# Tuning a nanobody against a bacterial histidine triad protein

A tyrosine is the only aromatic residue at this site on a bacterial histidine triad nucleotide-binding protein. It sits in a strand that runs into an acidic loop, with a helix alongside.

Target sequence: MKQENARASDGQKEDCIFCTIANGSTDAEVVYETDETIFFHDISPKASVHVVGITKMHVRSLTEAVEQNIELAAQLLKDITVVADKLGLTEGGYRVVTNVGSNAGQEVQHLHWHILGGERLGPLRCVI

Starting nanobody: QVQLQQSGGGLVQAGGSLRLSCAASGRTFSGISFGWFRQAPGKEREFVGGILSKSGSTTYADSVRGRFTISRDDAKATVYLQMNSLKPEDTAVYYCATDGFAVVAYNANFYAIWGQGTQVTVSS

Co-folded model of the target and the binder:
Amino acid sequence: MKQENARASDGQKEDCIFCTIANGSTDAEVVYETDETIFFHDISPKASVHVVGITKMHVRSLTEAVEQNIELAAQLLKDITVVADKLGLTEGGYRVVTNVGSNAGQEVQHLHWHILGGERLGPLRCVI
Amino acid sequence: QVQLQQSGGGLVQAGGSLRLSCAASGRTFSGISFGWFRQAPGKEREFVGGILSKSGSTTYADSVRGRFTISRDDAKATVYLQMNSLKPEDTAVYYCATDGFAVVAYNANFYAIWGQGTQVTVSS
């Protein structure tokens, strides 16, 4: 019998997997962490290096972050460049992706950026 | 530039406790986060834990969670590692590290600034 989780009253979204990674309730392979952001390896990597960077505060997407907390969005972008450099991706190059909405394939409603590199990446879009 | 001077350590029996200190000098201590690492003979440096800048939030490797506590004292510009319930497998040289920013990295390769190391030996 599975035990259903009760919602916490702390102001975080309890049913958001990225919020639970940010507050330490869910284990992740963390590589880099600040007071505002956390970066971890993707569990199903799409490149030799595939890291996900998130805000610790719950904001749903790039659109929401720009509208409500542009400084946090800027901090995440700055941290992306630092992480990519420390992962050794600067010389060979890397791709950064954030998806907004269902047409883009956003599956988690919490702002996240993918950092992909460590090998030659395929075309930006390879399906019709 | 930031320099890190470590102290503490030594020989202790299993179940015992030790506190390591890491004093920072040079530039501002405030706004800088720190990591603790350890290296057993013949092994790579492994992450022990870290402490974020002004929030003081801490994180720990699974092998030490609940036994080790990291703290900071801004007035003394010092980071501490309190090690309780020590086990023989905790025997290692312990290092504090920083890159001079408000970040905790879990991979030793992210850090450029290291303390000199402090030997901890836990006998059975």

Every structure and outcome here comes from computation, and none has been measured in an assay. Residues are numbered sequentially along each chain, not by an antibody scheme.

At the start, the binder's CDR3 pairs with the strand through backbone hydrogen bonds, V104 to target E33 and Y106 to target V31. Binder D99 forms a salt bridge with target K86 in the helix, while CDR2 meets the loop around target D35. Each mutant is made from, and compared with, the best binder so far: the incumbent.

## L52 to Y, F110 to T

Combining L to Y at position 52 with F to T at position 110 seems to hurt predicted binding. In CDR2, L52 rests against target E33, T34 and D35; in CDR3, F110 lies against target Y32, K86 and L87. The mutant cannot be placed reliably, and either substitution could be responsible.

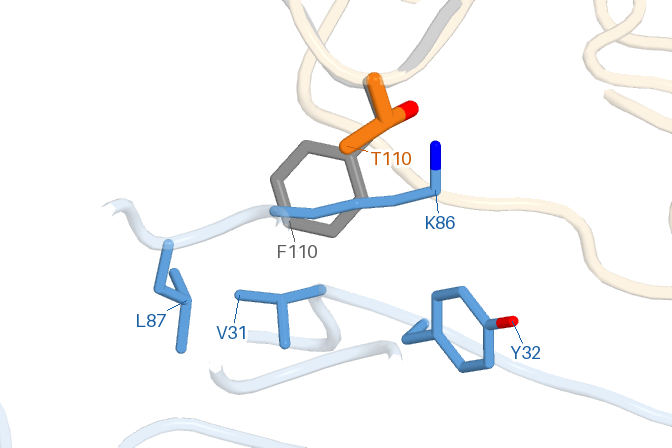
F to T at position 110, overlaid on the incumbent's pose, with the old side chain gray, the new orange, and target V31, Y32, K86 and L87 blue. Throughout, dashed lines are the polar contacts of just the one model drawn; a bond that most other predictions lack is treated as absent in the text.

## S53 to V

With S to V at position 53, the modelled binder may well hold the target less avidly. This CDR2 serine only grazes target D35, yet the mutant has no dependable pose. A branched, nonpolar group may sit poorly beside that carboxylate.

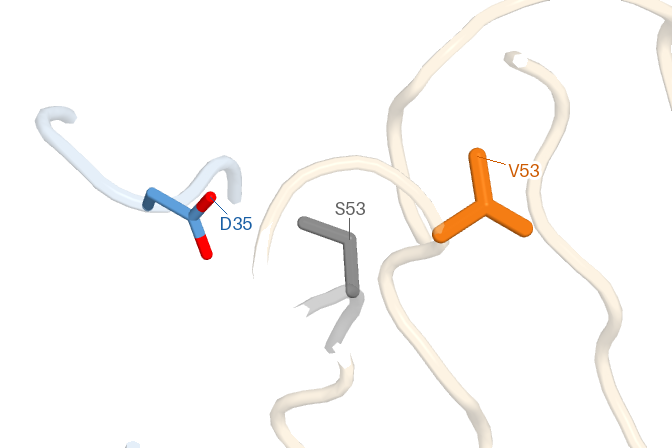
S to V at position 53, beside target D35.

## V104 to A

The model suggests that V to A at position 104 leaves affinity lower than before. Alanine could make the same backbone bond to target E33, but no convincing complex emerges. Valine favors an extended backbone, so it may help shape CDR3 for strand pairing.

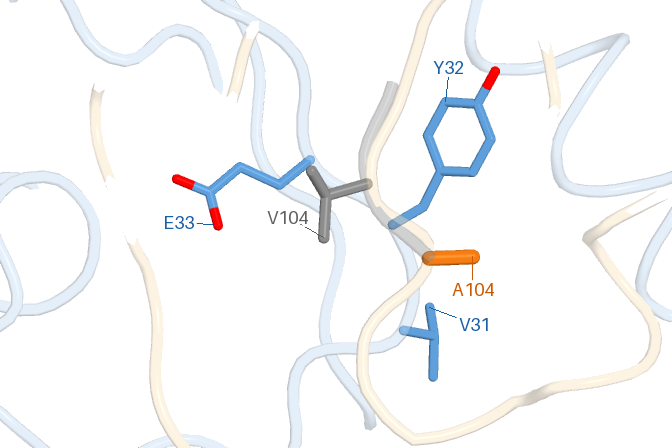
V to A at position 104, overlaid on the incumbent's pose near target V31, Y32 and E33.

## T59 to L, V104 to Y, A105 to G

Together, T to L at position 59, V to Y at 104 and A to G at 105 appear to weaken computed binding. T59 in CDR2 brushes target E33, and A105 brushes target V31. The mutant's placement is uncertain; a bulky ring followed by a flexible glycine might unsettle the pairing at position 104.

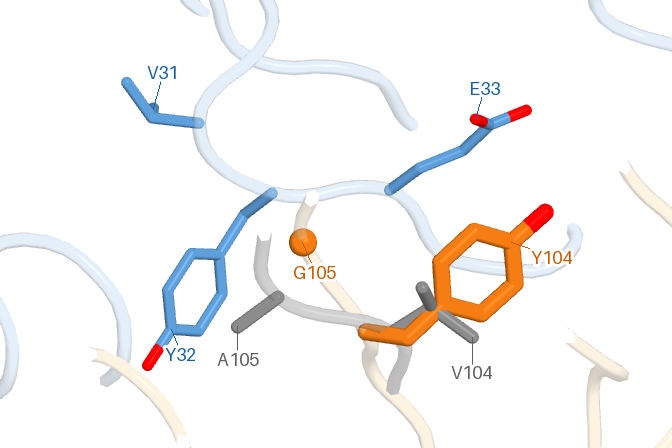
V to Y at position 104 and A to G at 105, with target V31, Y32 and E33.

## F101 to L

With F to L at position 101, the binder is predicted to bind more avidly. The CDR3 phenylalanine has no consistent target contact, whereas leucine lightly touches target V82 and K86. It may fit beside the helix more easily, although binder F110 loses its packing on target L87. This mutant becomes the incumbent.

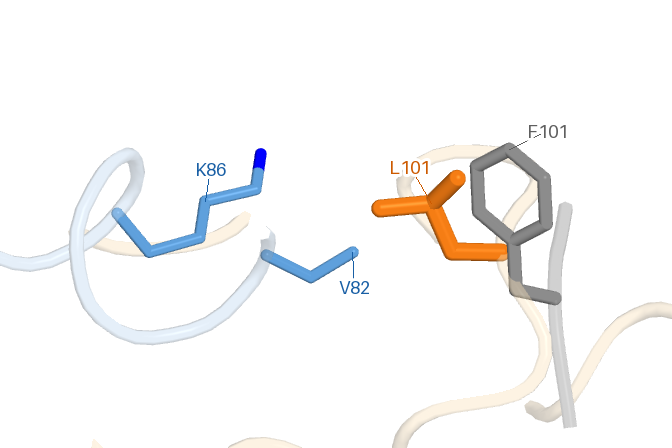
F to L at position 101, with target V82 and K86.

## K54 to N, T59 to Y

The model suggests that K to N at position 54 with T to Y at position 59 leaves affinity far lower. K54 in CDR2 packs against target D35, makes a backbone hydrogen bond with it, and forms a salt bridge with target E36. Asparagine gives up that charge, while tyrosine adds bulk near target E33. Without a reliable pose, both remain suspects.

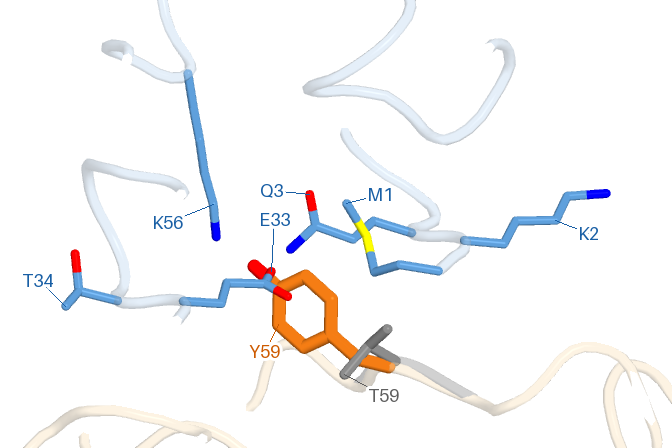
T to Y at position 59, overlaid on the incumbent's pose with target M1, K2, Q3, E33, T34 and K56.

## V103 to L, A105 to F, Y106 to L

Substituting V to L at position 103, A to F at 105 and Y to L at 106 seems to hurt predicted binding badly. V103 and A105 both lean on target Y32, while Y106 covers target V30 and V31 and hydrogen-bonds to E33. No clear arrangement replaces these contacts. Crowding around target Y32 and loss of the binder's tyrosine are both plausible causes.

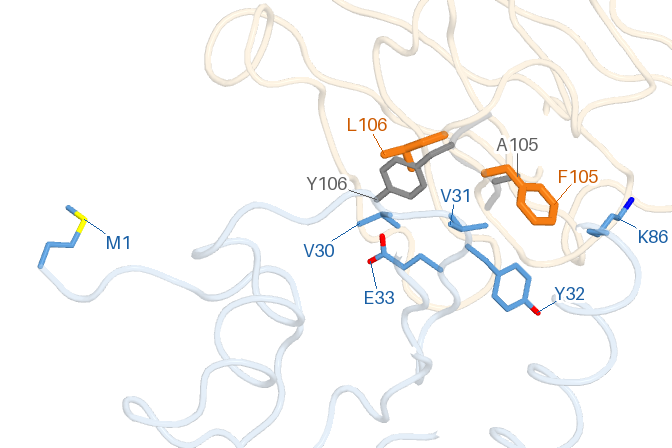
Y to L at position 106 and A to F at 105, with target V30 through E33 and K86.

## I32 to L, V103 to A, A105 to S

With I to L at binder position 32, V to A at 103 and A to S at 105, the modelled binder may well bind more avidly. Position 32, in CDR1, has no steady target contact either way. A103 keeps target Y32 but lets go of T34, S105 only skims target V31 and Y32, and F110 regains target L87. Small side chains may let CDR3 settle better, though no single substitution can take the credit. All three pass into the incumbent.

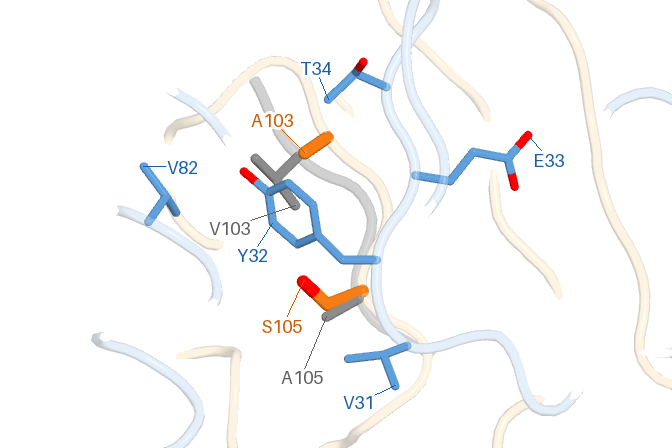
V to A at position 103 and A to S at 105, with target V31 through T34 and V82.

## Y106 to E

Y to E at position 106 leaves computed affinity lower than before. Glutamate barely reaches target V30 and V31, and the bonds to target V31 and E33 disappear, although binder S105 picks up the V31 backbone. A carboxylate probably suits neither the valines nor the neighboring acid.

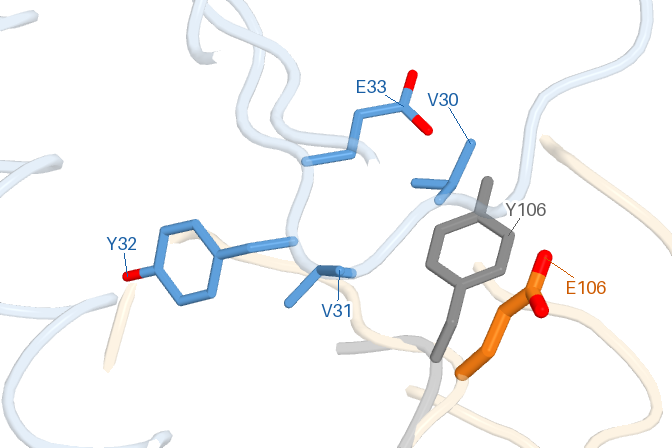
Y to E at position 106, with target V30 through E33.

## S55 to E, L101 to A, A103 to G

The combination of S to E at position 55, L to A at 101 and A to G at 103 seems to impair predicted binding. Position 55 in CDR2 loses its hydrogen bonds to target D35, perhaps through charge repulsion. A101 no longer reaches the helix, and G103 trades packing on target Y32 for a backbone hydrogen bond.

Binder S53, D99 and S105 gain bonds to target D35, Y32 and V31 respectively, but Y106 loses its hold on target V31 and E33. The new bonds apparently do not cover the losses.

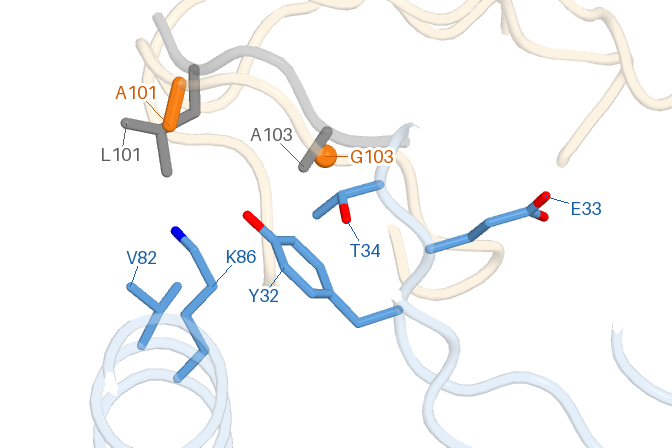
A to G at position 103 and L to A at 101, with target Y32, E33, T34, V82 and K86.

## K54 to R, A103 to V, S105 to A

With K to R at position 54, A to V at 103 and S to A at 105, the binder is expected to bind far less avidly. This restores the starting residues beside target Y32 and alters the partner of target D35 and E36. The mutant docks too uncertainly for contacts to explain the drop.

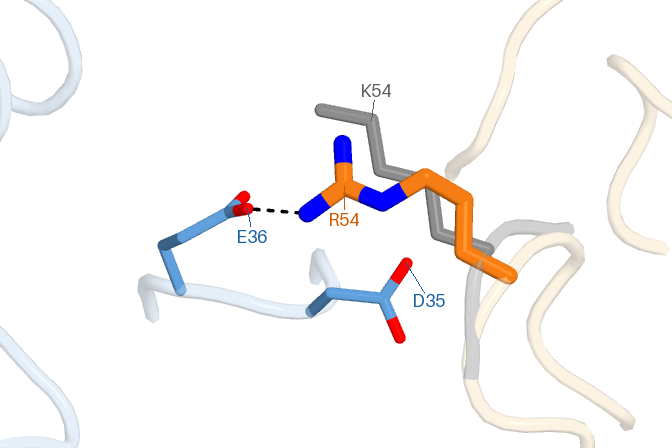
K to R at position 54, with target D35 and E36.

## K54 to R, S55 to V, A103 to I

The model suggests that K to R at position 54, S to V at 55 and A to I at 103 leave affinity much reduced. No trustworthy pose results. Valine lacks the hydroxyl that S55 offers target D35, and isoleucine may crowd target Y32 where alanine fits, but the effects cannot be separated.

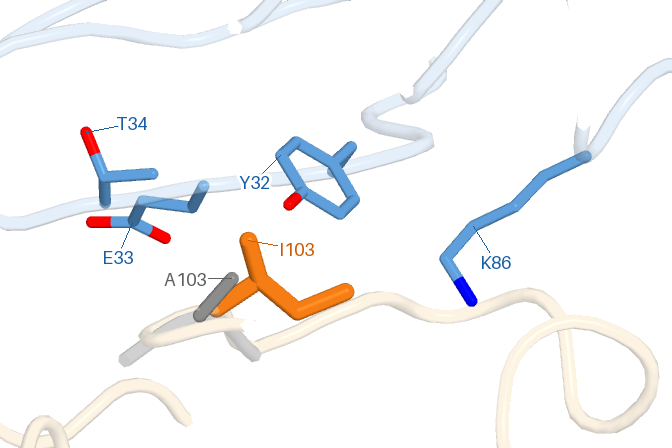
A to I at position 103, overlaid on the incumbent's pose with target Y32, E33, T34 and K86.

## K54 to R

On its own, K to R at position 54 seems to hurt predicted binding. Arginine keeps lysine's contacts with target D35 and E36, so local contacts do not explain it. Farther away, binder Y106 loses target V31 and E33 as S105 bonds to the V31 backbone, which suggests a shift along the strand.

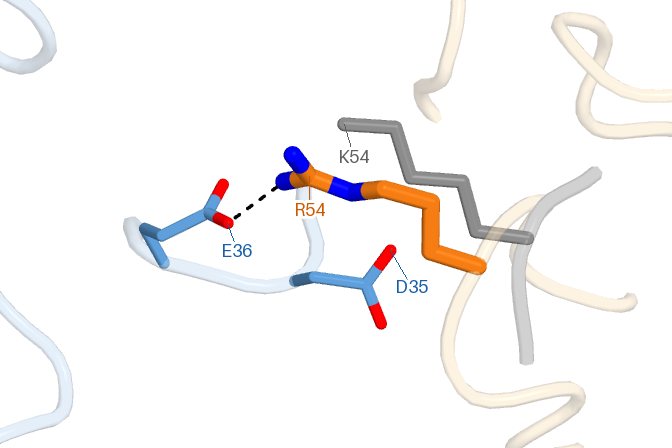
K to R at position 54, beside target D35 and E36.

## F110 to D

With F to D at position 110, the modelled binder may well grip less tightly. In this incumbent, F110 lies against target V31, K86 and L87 and makes a backbone hydrogen bond with K86. Aspartate retains only the K86 packing and forms no salt bridge. Despite the lysine, this patch seems to prefer a nonpolar ring.

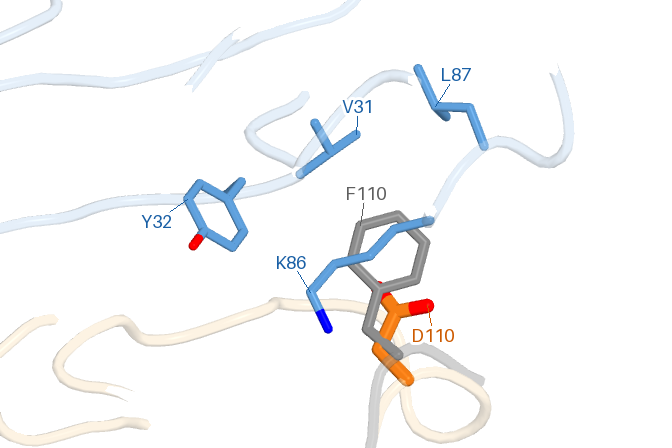
F to D at position 110, with target V31, Y32, K86 and L87.

## S105 to M

S to M at position 105 leaves predicted affinity far below the incumbent's. Serine makes only glancing contact with target V31 and Y32, yet the mutant finds no settled pose. Between the strand-pairing residues V104 and Y106, the binder probably has little room for a long side chain.

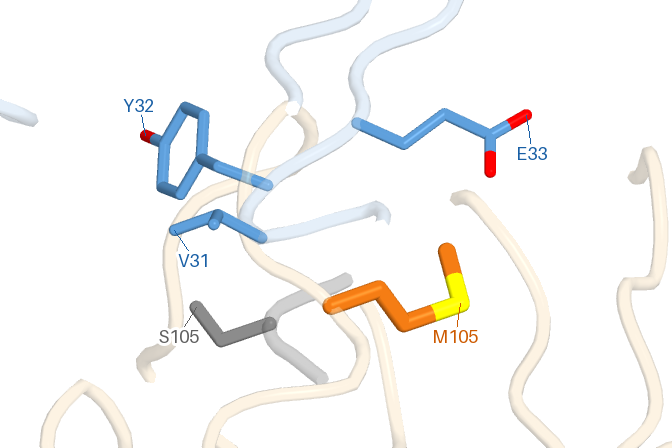
S to M at position 105, overlaid on the incumbent's pose with target V31, Y32 and E33.

## K54 to N, T59 to S, F110 to Y

Together, K to N at position 54, T to S at 59 and F to Y at 110 appear to weaken computed binding sharply. N54 keeps the backbone bond to target D35 but loses the packing and the E36 salt bridge. S59 still brushes target E33. Y110 adds a bond to the backbone of target K86 but gives up V31 and L87. Losses at both ends of the site may contribute.

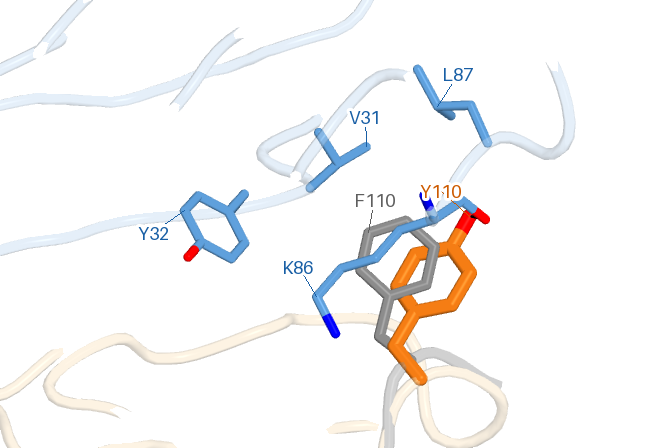
F to Y at position 110, with target V31, Y32, K86 and L87.

## L52 to F, K54 to R, T59 to D

With L to F at position 52, K to R at 54 and T to D at 59, the binder is predicted to bind much less avidly. Its position on the target is unresolved. Phenylalanine may be too large where leucine meets target E33 through D35, and aspartate would bring a like charge toward E33.

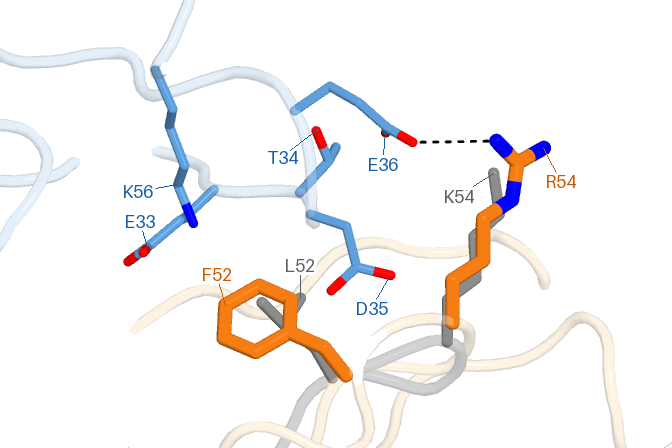
L to F at position 52 and K to R at 54, with target E33 through E36 and K56.

## K54 to R, N107 to E

The model suggests that K to R at position 54 with N to E at position 107 leaves affinity higher than before. R54 keeps only the backbone bond to target D35, losing the packing and the E36 salt bridge. In CDR3, E107 grazes target V31 just as asparagine does. Since arginine alone is unfavorable, the gain appears to depend on E107, at least alongside R54, though the contacts do not show why. Both substitutions are kept.

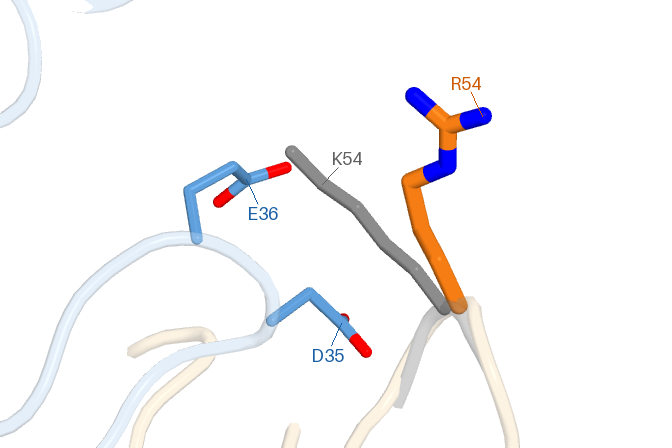
K to R at position 54, near target D35 and E36.

## The final design and what the target wants

That last mutant is the best overall, with far better predicted binding than the start and a moderately confident interface. Its new residues are L32, R54, L101, A103, S105 and E107.

Final sequence: QVQLQQSGGGLVQAGGSLRLSCAASGRTFSGLSFGWFRQAPGKEREFVGGILSRSGSTTYADSVRGRFTISRDDAKATVYLQMNSLKPEDTAVYYCATDGLAAVSYEANFYAIWGQGTQVTVSS

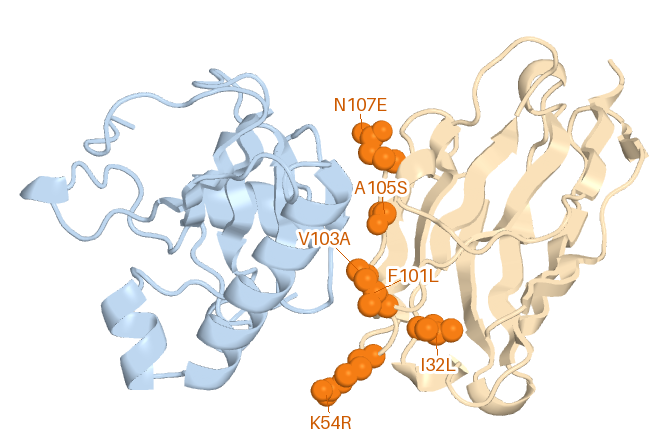
The final complex, with the target pale blue, the binder pale orange, and side chains that differ from the start as orange spheres.

The predictions favor a CDR3 that pairs with the target strand, with valine at binder position 104 and tyrosine at 106 to cover target V30 and V31 and bond to E33. They favor small residues at 103 and 105, beside target Y32. Toward the helix, the preferred binder has leucine at 101, phenylalanine at 110 against target K86 and L87, and the D99 salt bridge, which no mutant tests.

At the acidic loop, the predictions favor keeping binder L52 for packing and S55 for bonding to target D35, though that evidence comes from combined substitutions. Position 54 is basic in every incumbent, with arginine favored only alongside E107. The changes to avoid, on these predictions, are bulk at 103 or 105, valine at 53, alanine at 104, and an acid in place of either ring at 106 or 110.